Recognition of CbiX by a helical minibinder

A protein surface that mixes small hydrophobic groups, exposed backbone and charged side chains poses a problem of balance. Covering the nonpolar parts releases water favorably, but each polar group buried along the way needs a new partner. The bacterial cobalamin biosynthesis protein CbiX presented such a surface, assembled from helices, a strand and loops, to a 92-residue minibinder. All structures and binding effects described here were computed, not measured.

Target sequence: MMKAVVLVAHGSRREASNEEVRSMARQMAERSGRPVVAAFLELAEPSIPDGIVQVIDAGADEVVVVPHFLSAGRHVSEDIPAEVERARALRPDARIRLADYLGRSERLLDALLELADAG

Starting binder: SKKEKELEKKISEETEKAYPKFLKLMKNPSEENLKKAKKIIDKALKKFPSVKIAKLLIGQFKIFKQQGLGPKIAKKIIKYIEKKLKKLEAKQ

Co-folded model of the target and the binder:
């Protein structure tokens, strides 16, 4: 049973920002041994539905969409769910789950304090 | 059919086991690791000579290409599998 992750960001005209998200996805894949793909709402490829379809077409039995967002706004509450529904329409038999966004992780507080303490 | 579903399950298991091996090779793209990837692909296609597994393997290397993991070597591997896929499709 192969479980894949689609790490979702907004997308940026600053390609370095998009590359940071792609690098994070690659590191997640290395640590987990699972497919992890960066996908974007705008301005960068792949789109969210395309990213979901890519991991399904690579053999994923389940896809977990993880929003790389620190706070709930329109993108987290409306846009990302709508893009996930578009992917479900493209692959009606796929198991796709939308996870909570990054900002909901309690570990984020520990990470912020670690950064505050680092030299 | 029951036989087809059993085969698809075995193919899915084979591609699942293959993914972390390919990921390791594509982190360090080289001609040696290109040859190693081709050997893994050849074994998988010998075990399961089907259009399904060839397409799943292509999908895995498309992910590596999109994610910037050895994209030039990933492109070569995709072409290698596509040649085998065409032979498999001709037998359908």
């Amino acid at each position: 049973m192969m479980k894949a992750v689609v790490l979702v960001a907004h997308g940026s005209r600053r390609e370095a920002s998009n590359e940071e998200v792609r690098s994070m996805a690659r590191q997640m894949a290395e640590r987990s041994g699972r497919p992890v793909v960066a996908a974007f709402l705008e301005l960068a490829e792949p789109s969210i539905p395309d990213g979901i379809v890519q991991v399904i077409d690579a053999g994923a039995d389940e896809v977990v969409v993880v929003p790389h967002f620190l706070s709930a706004g329109r993108h987290v509450s409306e846009d990302i769910p709508a893009e996930v529904e578009r992917a479900r329409a493209l692959r009606p038999d796929a198991r796709i789950r939308l996870a909570d966004y990054l900002g909901r992780s309690e570990r984020l507080l520990d990470a912020l304090l670690e950064l505050a303490d680092a030299g | 059919s029951k036989k087809e579903k059993e085969l698809e399950k075995k193919i899915s298991e084979e591609t699942e086991k293959a993914y972390p091996k390919f990921l390791k090779l594509m982190k360090n793209p080289s001609e040696e690791n290109l040859k190693k990837a081709k050997k893994i692909i050849d074994k998988a296609l010998k075990k399961f000579p089907s259009v399904k597994i060839a397409k799943l393997l292509i999908g895995q290397f498309k992910i590596f290409k999109q994610q910037g993991l050895g994209p030039k070597i990933a492109k070569k591997i995709i072409k290698y599998i596509e040649k085998k896929l065409k032979k498999l499709e001709a037998k359908q």

Each step made substitutions in the baseline, the best binder found up to that point, and was judged against it.

The first step was Glu16Trp + Gln66Leu. Glu16, in the binder's first helix, lay against target Met1 and Met2 and hydrogen-bonded to the Met1 backbone, while Gln66, in the third helix, touched target Pro46. The pair was predicted to reduce affinity and was set aside. Trp16 covered target Met2, Pro35 and Ala58 through Ala60, bonding to the Gly59 backbone, and Leu66 added target Gln54. However, the Met1 bond vanished and binder Gln60 lost its bond to the target Ala58 backbone, perhaps crowded out by the indole.

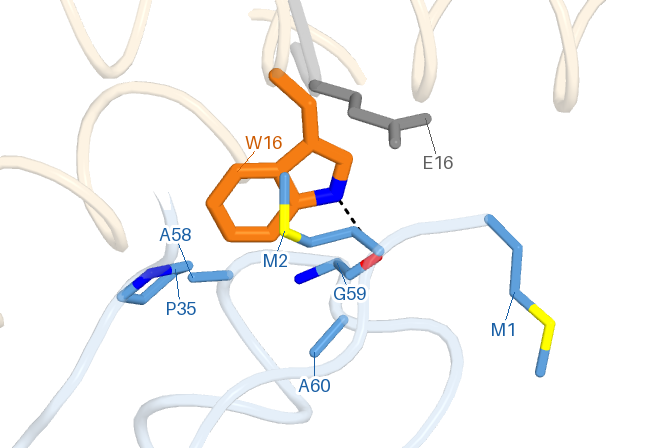
Glu16Trp near target Met1, Met2, Pro35 and Ala58, with the old side chain gray, the new one orange and the target blue. In every panel, a dashed line is a polar contact in that particular model; the text follows the consensus of the predictions, so the two can differ.

In Lys27His + Ile63Val, the first-helix lysine had formed a salt bridge with target Glu30, and the third-helix isoleucine had rested on target Val37, Gln54, Val55 and Ala58. Computed binding was essentially unaltered, and the baseline stood. His27 met Glu30 without the bridge, and Val63 kept only Gln54 and Val55, suggesting that neither the ion pair nor the extra carbon was essential.

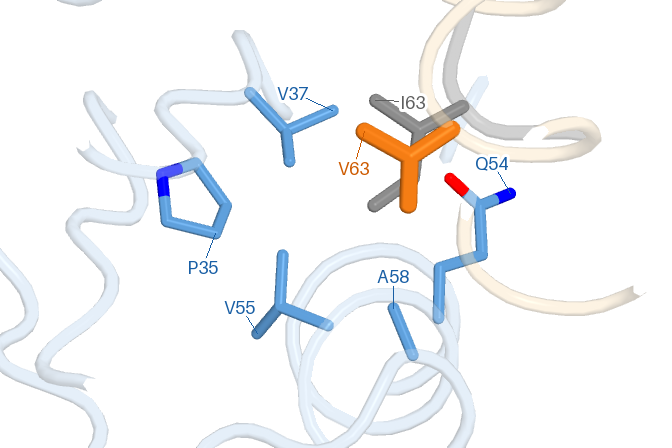
Ile63Val beside target Val37, Gln54, Val55 and Ala58.

Leu56Ile + Leu69Met changed a third-helix leucine that only grazed target residues 56 to 59 and a loop leucine lying on target Arg26. Versus the baseline, this variant was predicted to be the stronger binder, and both substitutions were carried forward. Binder Ile56 settled against target Ala58 and Gly59, while Met69 stayed on Arg26. Branching nearer the backbone may have improved the fit at 56, although the two effects were not separated.

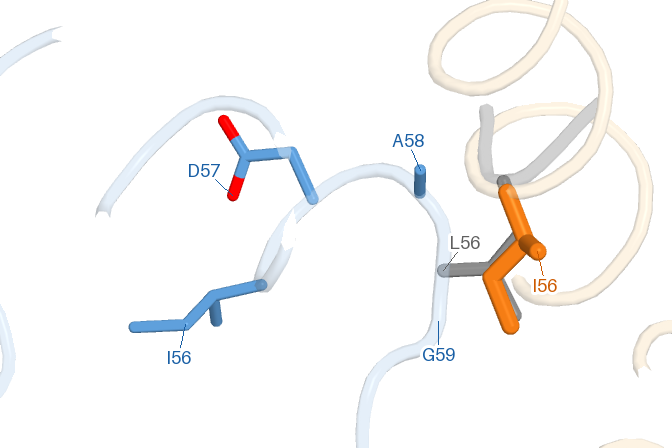
Binder Leu56Ile facing target Asp57, Ala58 and Gly59.

Ser12Lys + Ile63Val replaced a first-helix serine hydrogen-bonded to target Asp61 and shortened the isoleucine over target Val37 and Val55. The prediction was a probable wash, and neither was kept. Lys12 formed a salt bridge with Asp61, but binder Glu16 now sat near that same negative charge, and binder residues 56 and 63 both left target Ala58. Gains and losses may have cancelled.

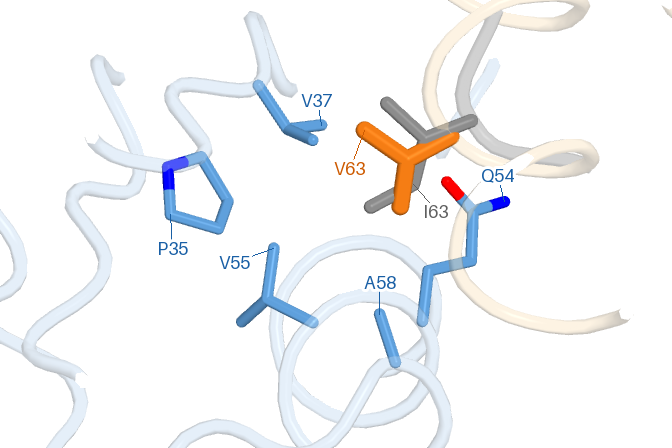
Ile63Val among target Pro35, Val37, Gln54 and Val55.

Next came Ile56Ala + Gln66Leu, where the isoleucine had covered target Ala58 and Gly59 and the glutamine had touched target Pro46. The calculation marked it as affinity-reducing. Ala56 scarcely reached the target, and Leu66 found no new partner. As in the first step, binder Gln60 lost its backbone hydrogen bond, so a looser hold around target Ala58 was a plausible cause.

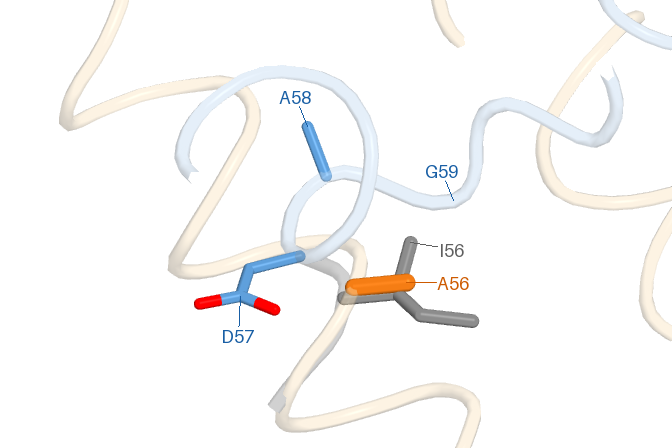
Ile56Ala opposite target Asp57, Ala58 and Gly59.

Glu16Lys + Lys27Tyr altered the binder's partners for the target Met1 backbone and Glu30 carboxylate. Binding was computed to be about the same, leaving the baseline in place. Lys16 paired with target Asp61, which lost its bond to binder Ser12, and Tyr27 lay on target Arg26 and Glu30. One set of polar contacts had apparently been traded for another of similar worth.

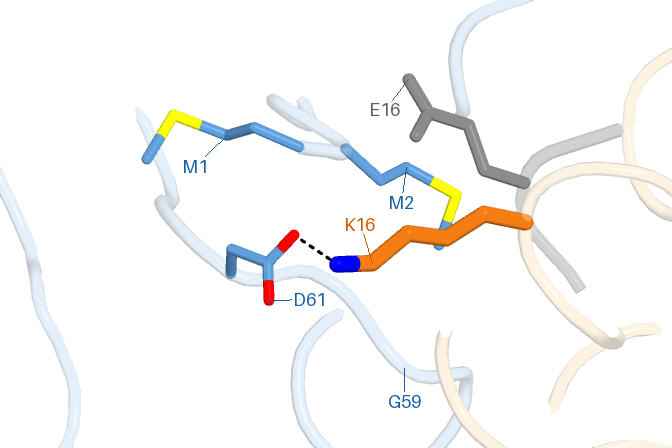
Glu16Lys with target Met1, Met2, Gly59 and Asp61.

In Leu23Arg + Gln60Leu, the first-helix leucine had covered target Ala29, and the third-helix glutamine had bonded to the target Ala58 backbone. The variant was expected to be a much weaker binder than the baseline. Arg23 gained a salt bridge to target Glu30 and a bond to the Arg26 backbone, whereas Leu60 touched Ala58 but could not bond to it. Either that missing bond or the cost of desolvating arginine over alanine could have outweighed the gains.

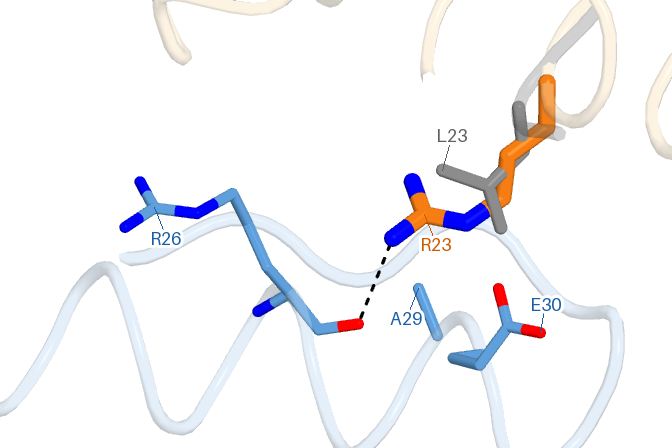
Leu23Arg alongside target Arg26, Ala29 and Glu30.

Leu23Gln + Gly59Arg changed the same leucine on target Ala29 and a third-helix glycine that merely brushed target Asp57 and Ala58. The model indicated a probable large impairment. Gln23 exchanged nonpolar contact for a bond to the Ala29 backbone. Binder Arg59 spread over target Gln54, Asp57 and Ala58, while binder Ile56 and Gln66 lost contacts. Polarity at 23, bulk at 59, or both may have been responsible.

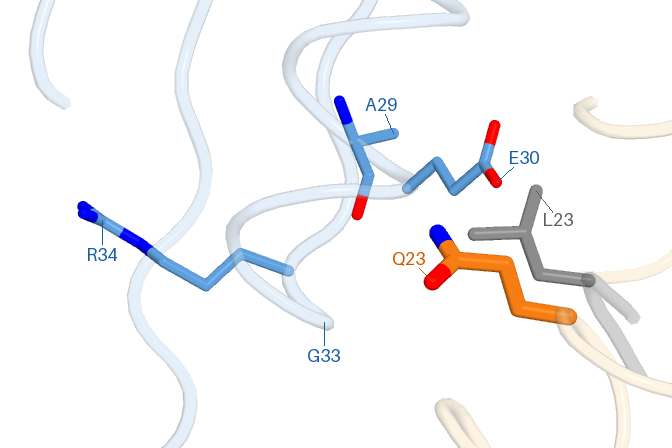
Leu23Gln near target Ala29, Glu30, Gly33 and Arg34.

Tyr19Asn + Gln67Asn followed. The first-helix tyrosine had lain on target loop residues Arg34 and Pro35, while the third-helix glutamine had leaned on target Arg26 and bonded to the backbone of strand residue Val36. The pair was predicted to be strongly affinity-reducing. Asn19 reached only target Met2, and Asn67 preserved the hydrogen bonds but not the packing against Arg26. Lost surface contact therefore seemed the likelier explanation.

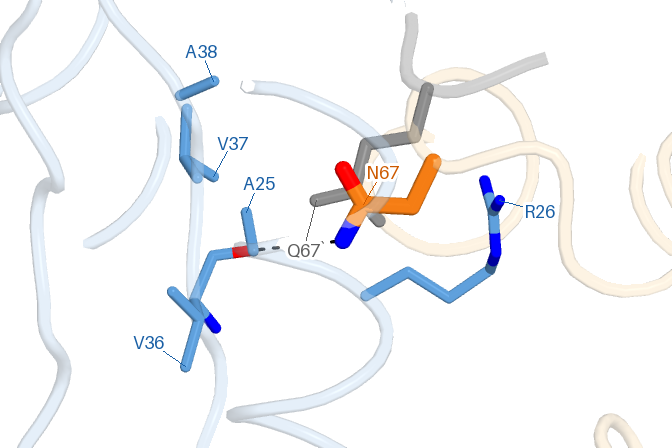
Gln67Asn beside target Arg26, Val36 and Val37.

Tyr19Lys + Ile63Pro replaced the ring on target Arg34 and Pro35 and the side chain over target Val37 and Val55. Far weaker binding was computed. No reliable arrangement of the complex emerged, so new contacts could not be assigned. On general grounds, proline could have distorted the third helix, and lysine offered no flat face to the target loop.

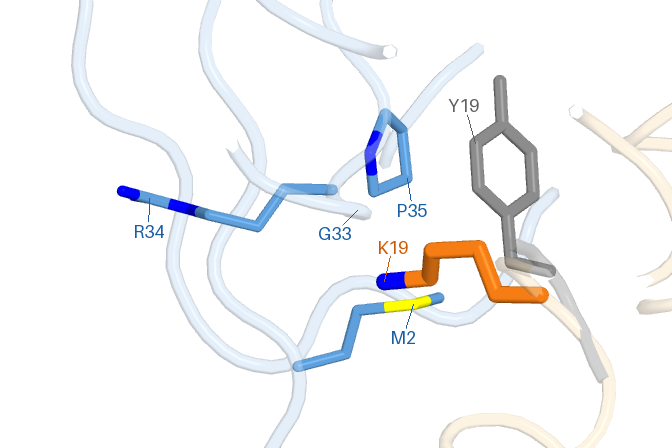
Tyr19Lys laid onto the baseline pose, with target Met2, Gly33, Arg34 and Pro35.

Tyr19Phe + Met69Arg involved that same ring on target Arg34 and Pro35, together with the loop methionine on target Arg26. Against the baseline, the variant was modelled as the stronger binder, and both substitutions were adopted. Phe19 extended the ring's contacts to target Gly33. Arg69 lay along Arg26, bonded to its backbone and formed a salt bridge with target Glu30. These additions apparently outweighed the loss of binder Gln66's contact with Pro46 and of the bond from the binder Gln67 backbone to Arg26.

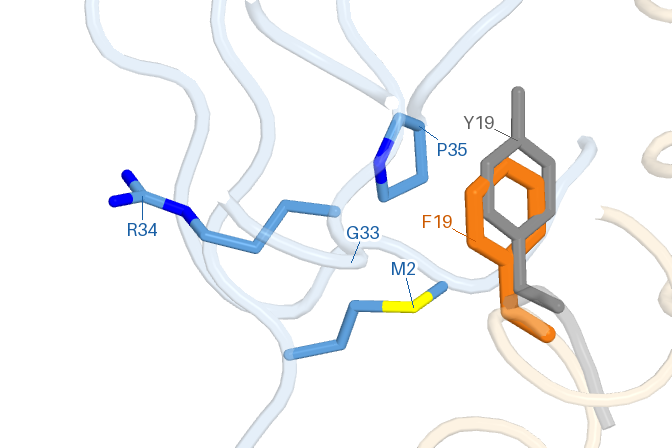
Tyr19Phe against target Gly33, Arg34 and Pro35.

In Phe19Val + Ile63Val, the ring had spanned target Gly33 through Pro35, and the isoleucine had covered target Val37 and Val55. A large impairment was the predicted result. Val19 gained target Met2 but lost Gly33, and Val63 exchanged Val55 for Gln54. Because valine at 63 had been tolerated twice on earlier baselines, suspicion fell mainly on removal of the ring.

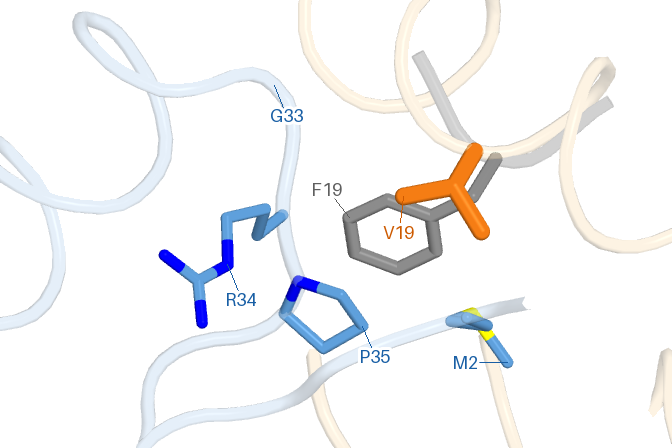
Phe19Val with target Met2, Gly33, Arg34 and Pro35.

Gln67Met + Arg69Met replaced the binder's polar partners for the target Val36 backbone and for Glu30. The prediction classed it as affinity-reducing. Both methionines touched target Arg26, and Met67 also reached Ala25 and bonded to Arg26 through its own backbone. Neither side chain could donate a hydrogen bond or form a salt bridge, and the added packing probably failed to compensate.

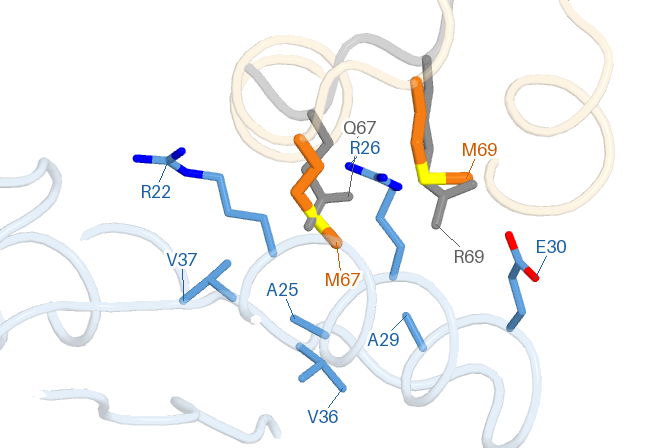
Gln67Met + Arg69Met around target Ala25, Arg26, Glu30 and Val36.

Glu16Ala + Gln67Met changed the side chains bonded to the backbones of target Met1 and Val36. The computation gave much weaker binding. Ala16 retained only target Met2, and Met67 remained on Arg26. Both original bonds disappeared, as did the one from binder Arg69 to the Arg26 backbone, suggesting that the disturbance had spread to a neighbor.

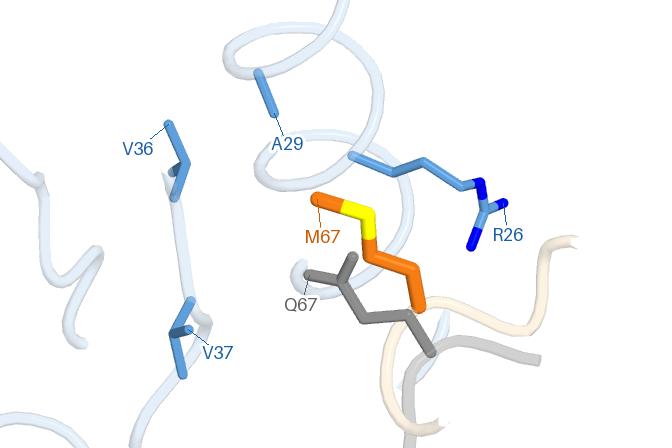
Gln67Met near target Arg26, Ala29, Val36 and Val37.

Lys52Phe + Gln67Met combined a third-helix position lacking any steady target contact with the glutamine bonded to target Val36. Relative to the baseline, this was predicted to be by far the weaker binder. It docked differently, with Phe52 on target Glu45 and Met67 among target Met2, Pro35 and Ala58 through Ala60. Methionine at 67 had now accompanied three setbacks, implying that glutamine's directional bond helped to position the binder.

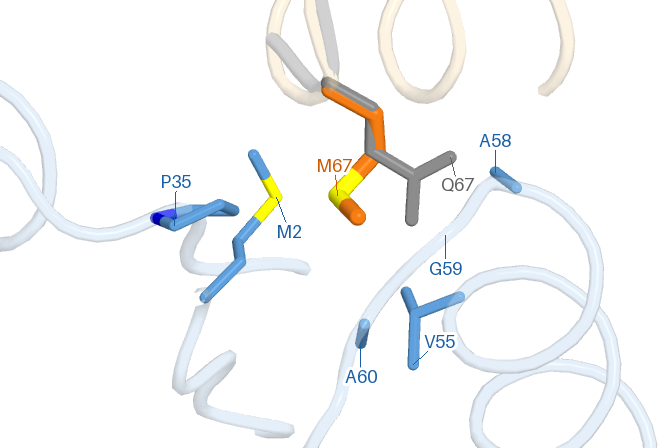
Gln67Met, with the baseline binder laid onto the variant's pose, near target Met2, Pro35 and Ala58.

In Glu16Ala + Gln66Met, the old residues had hydrogen-bonded to target Met1 and Gln54, respectively. The modelled effect was a probable wash, and the baseline was retained. Ala16 touched target Met2, while Met66 lay on Val37 and Gln54. Either both bonds were worth little, or methionine's packing made up for them.

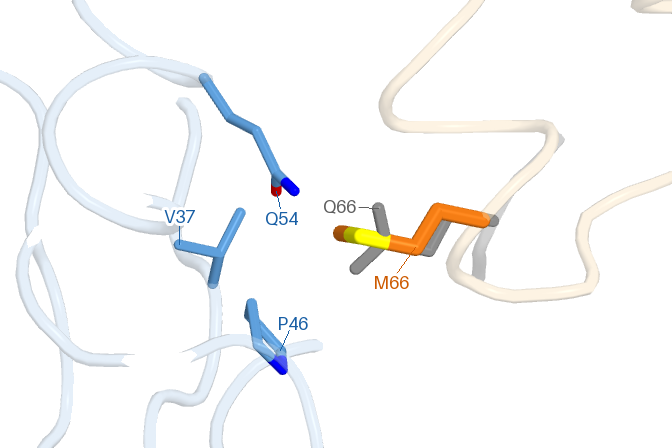
Gln66Met beside target Val37, Pro46 and Gln54.

Glu16Ala + Phe19Tyr changed the glutamate on target Met1 and Met2 and returned a hydroxyl to the ring on target Gly33 through Pro35. It was predicted to be affinity-neutral and was not adopted. Ala16 again kept only Met2, and Tyr19 matched phenylalanine's contacts. By inference, Glu16 was dispensable, and the earlier gain from Tyr19Phe + Met69Arg may have owed more to the arginine.

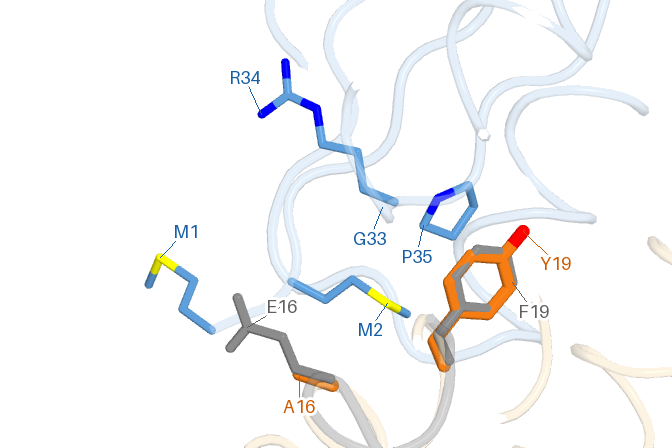
Glu16Ala + Phe19Tyr with target Met1, Met2, Gly33, Arg34 and Pro35.

Ile56Val + Ile63Ser altered the isoleucines lying on target Ala58 and Gly59 and on target Val37 and Val55. Computed binding was far weaker. Val56 made only glancing contact, and Ser63 left both valines to bond with target Gln54. A hydrogen bond was probably poor compensation for uncovering two nonpolar patches.

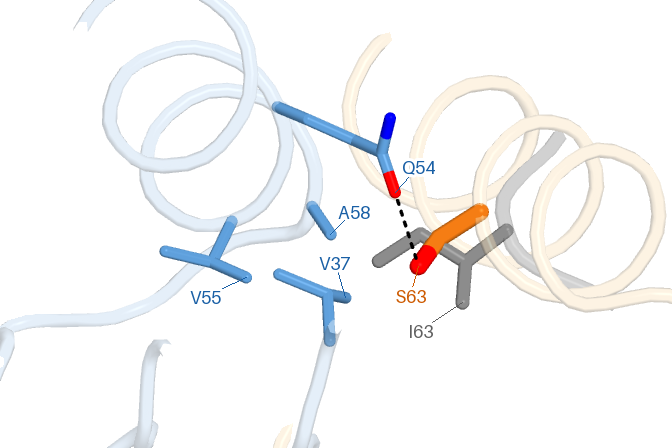
Ile63Ser facing target Val37, Gln54, Val55 and Ala58.

The best design overall was therefore that of the eleventh step, which differed from the start by Tyr19Phe + Leu56Ile + Leu69Arg. It was predicted to bind far better than the starting binder, and its interface was modelled with confidence.

Final binder: SKKEKELEKKISEETEKAFPKFLKLMKNPSEENLKKAKKIIDKALKKFPSVKIAKILIGQFKIFKQQGRGPKIAKKIIKYIEKKLKKLEAKQ

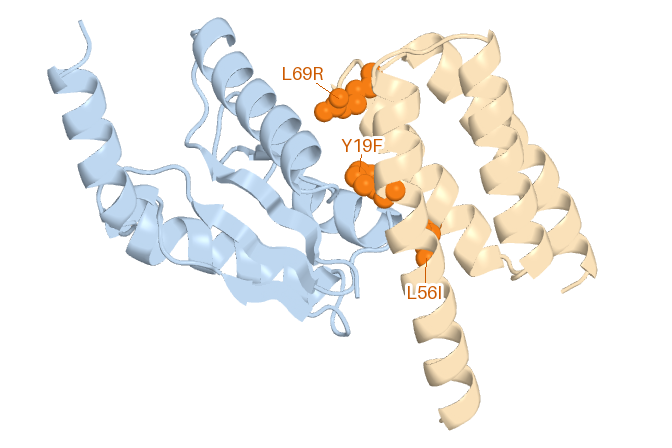
The final complex, with the target pale blue, the binder pale orange and side chains that differ from the start as orange spheres.

The predictions favored a binder that combined close nonpolar packing with hydrogen bonds to the target backbone. On the first helix, this meant phenylalanine or tyrosine at 19 over target Gly33 through Pro35, and leucine at 23 on target Ala29. On the third, it meant isoleucine at 56 against target Ala58 and Gly59, and isoleucine, or probably valine, at 63 by target Val37 and Val55. Glutamines at 60 and 67 suited the backbones of target Ala58 and Val36, and arginine at loop position 69 suited target Arg26 and Glu30. Binder positions 12, 16, 27 and 66 each accepted some change.

Because substitutions always came in pairs, these assignments remained inferences. With that caution, the predictions argued against removing the ring at 19, shortening 56, placing polar residues at 23 or serine or proline at 63, adding bulk at binder position 59, and exchanging the glutamines at 60 and 67 for hydrophobic side chains.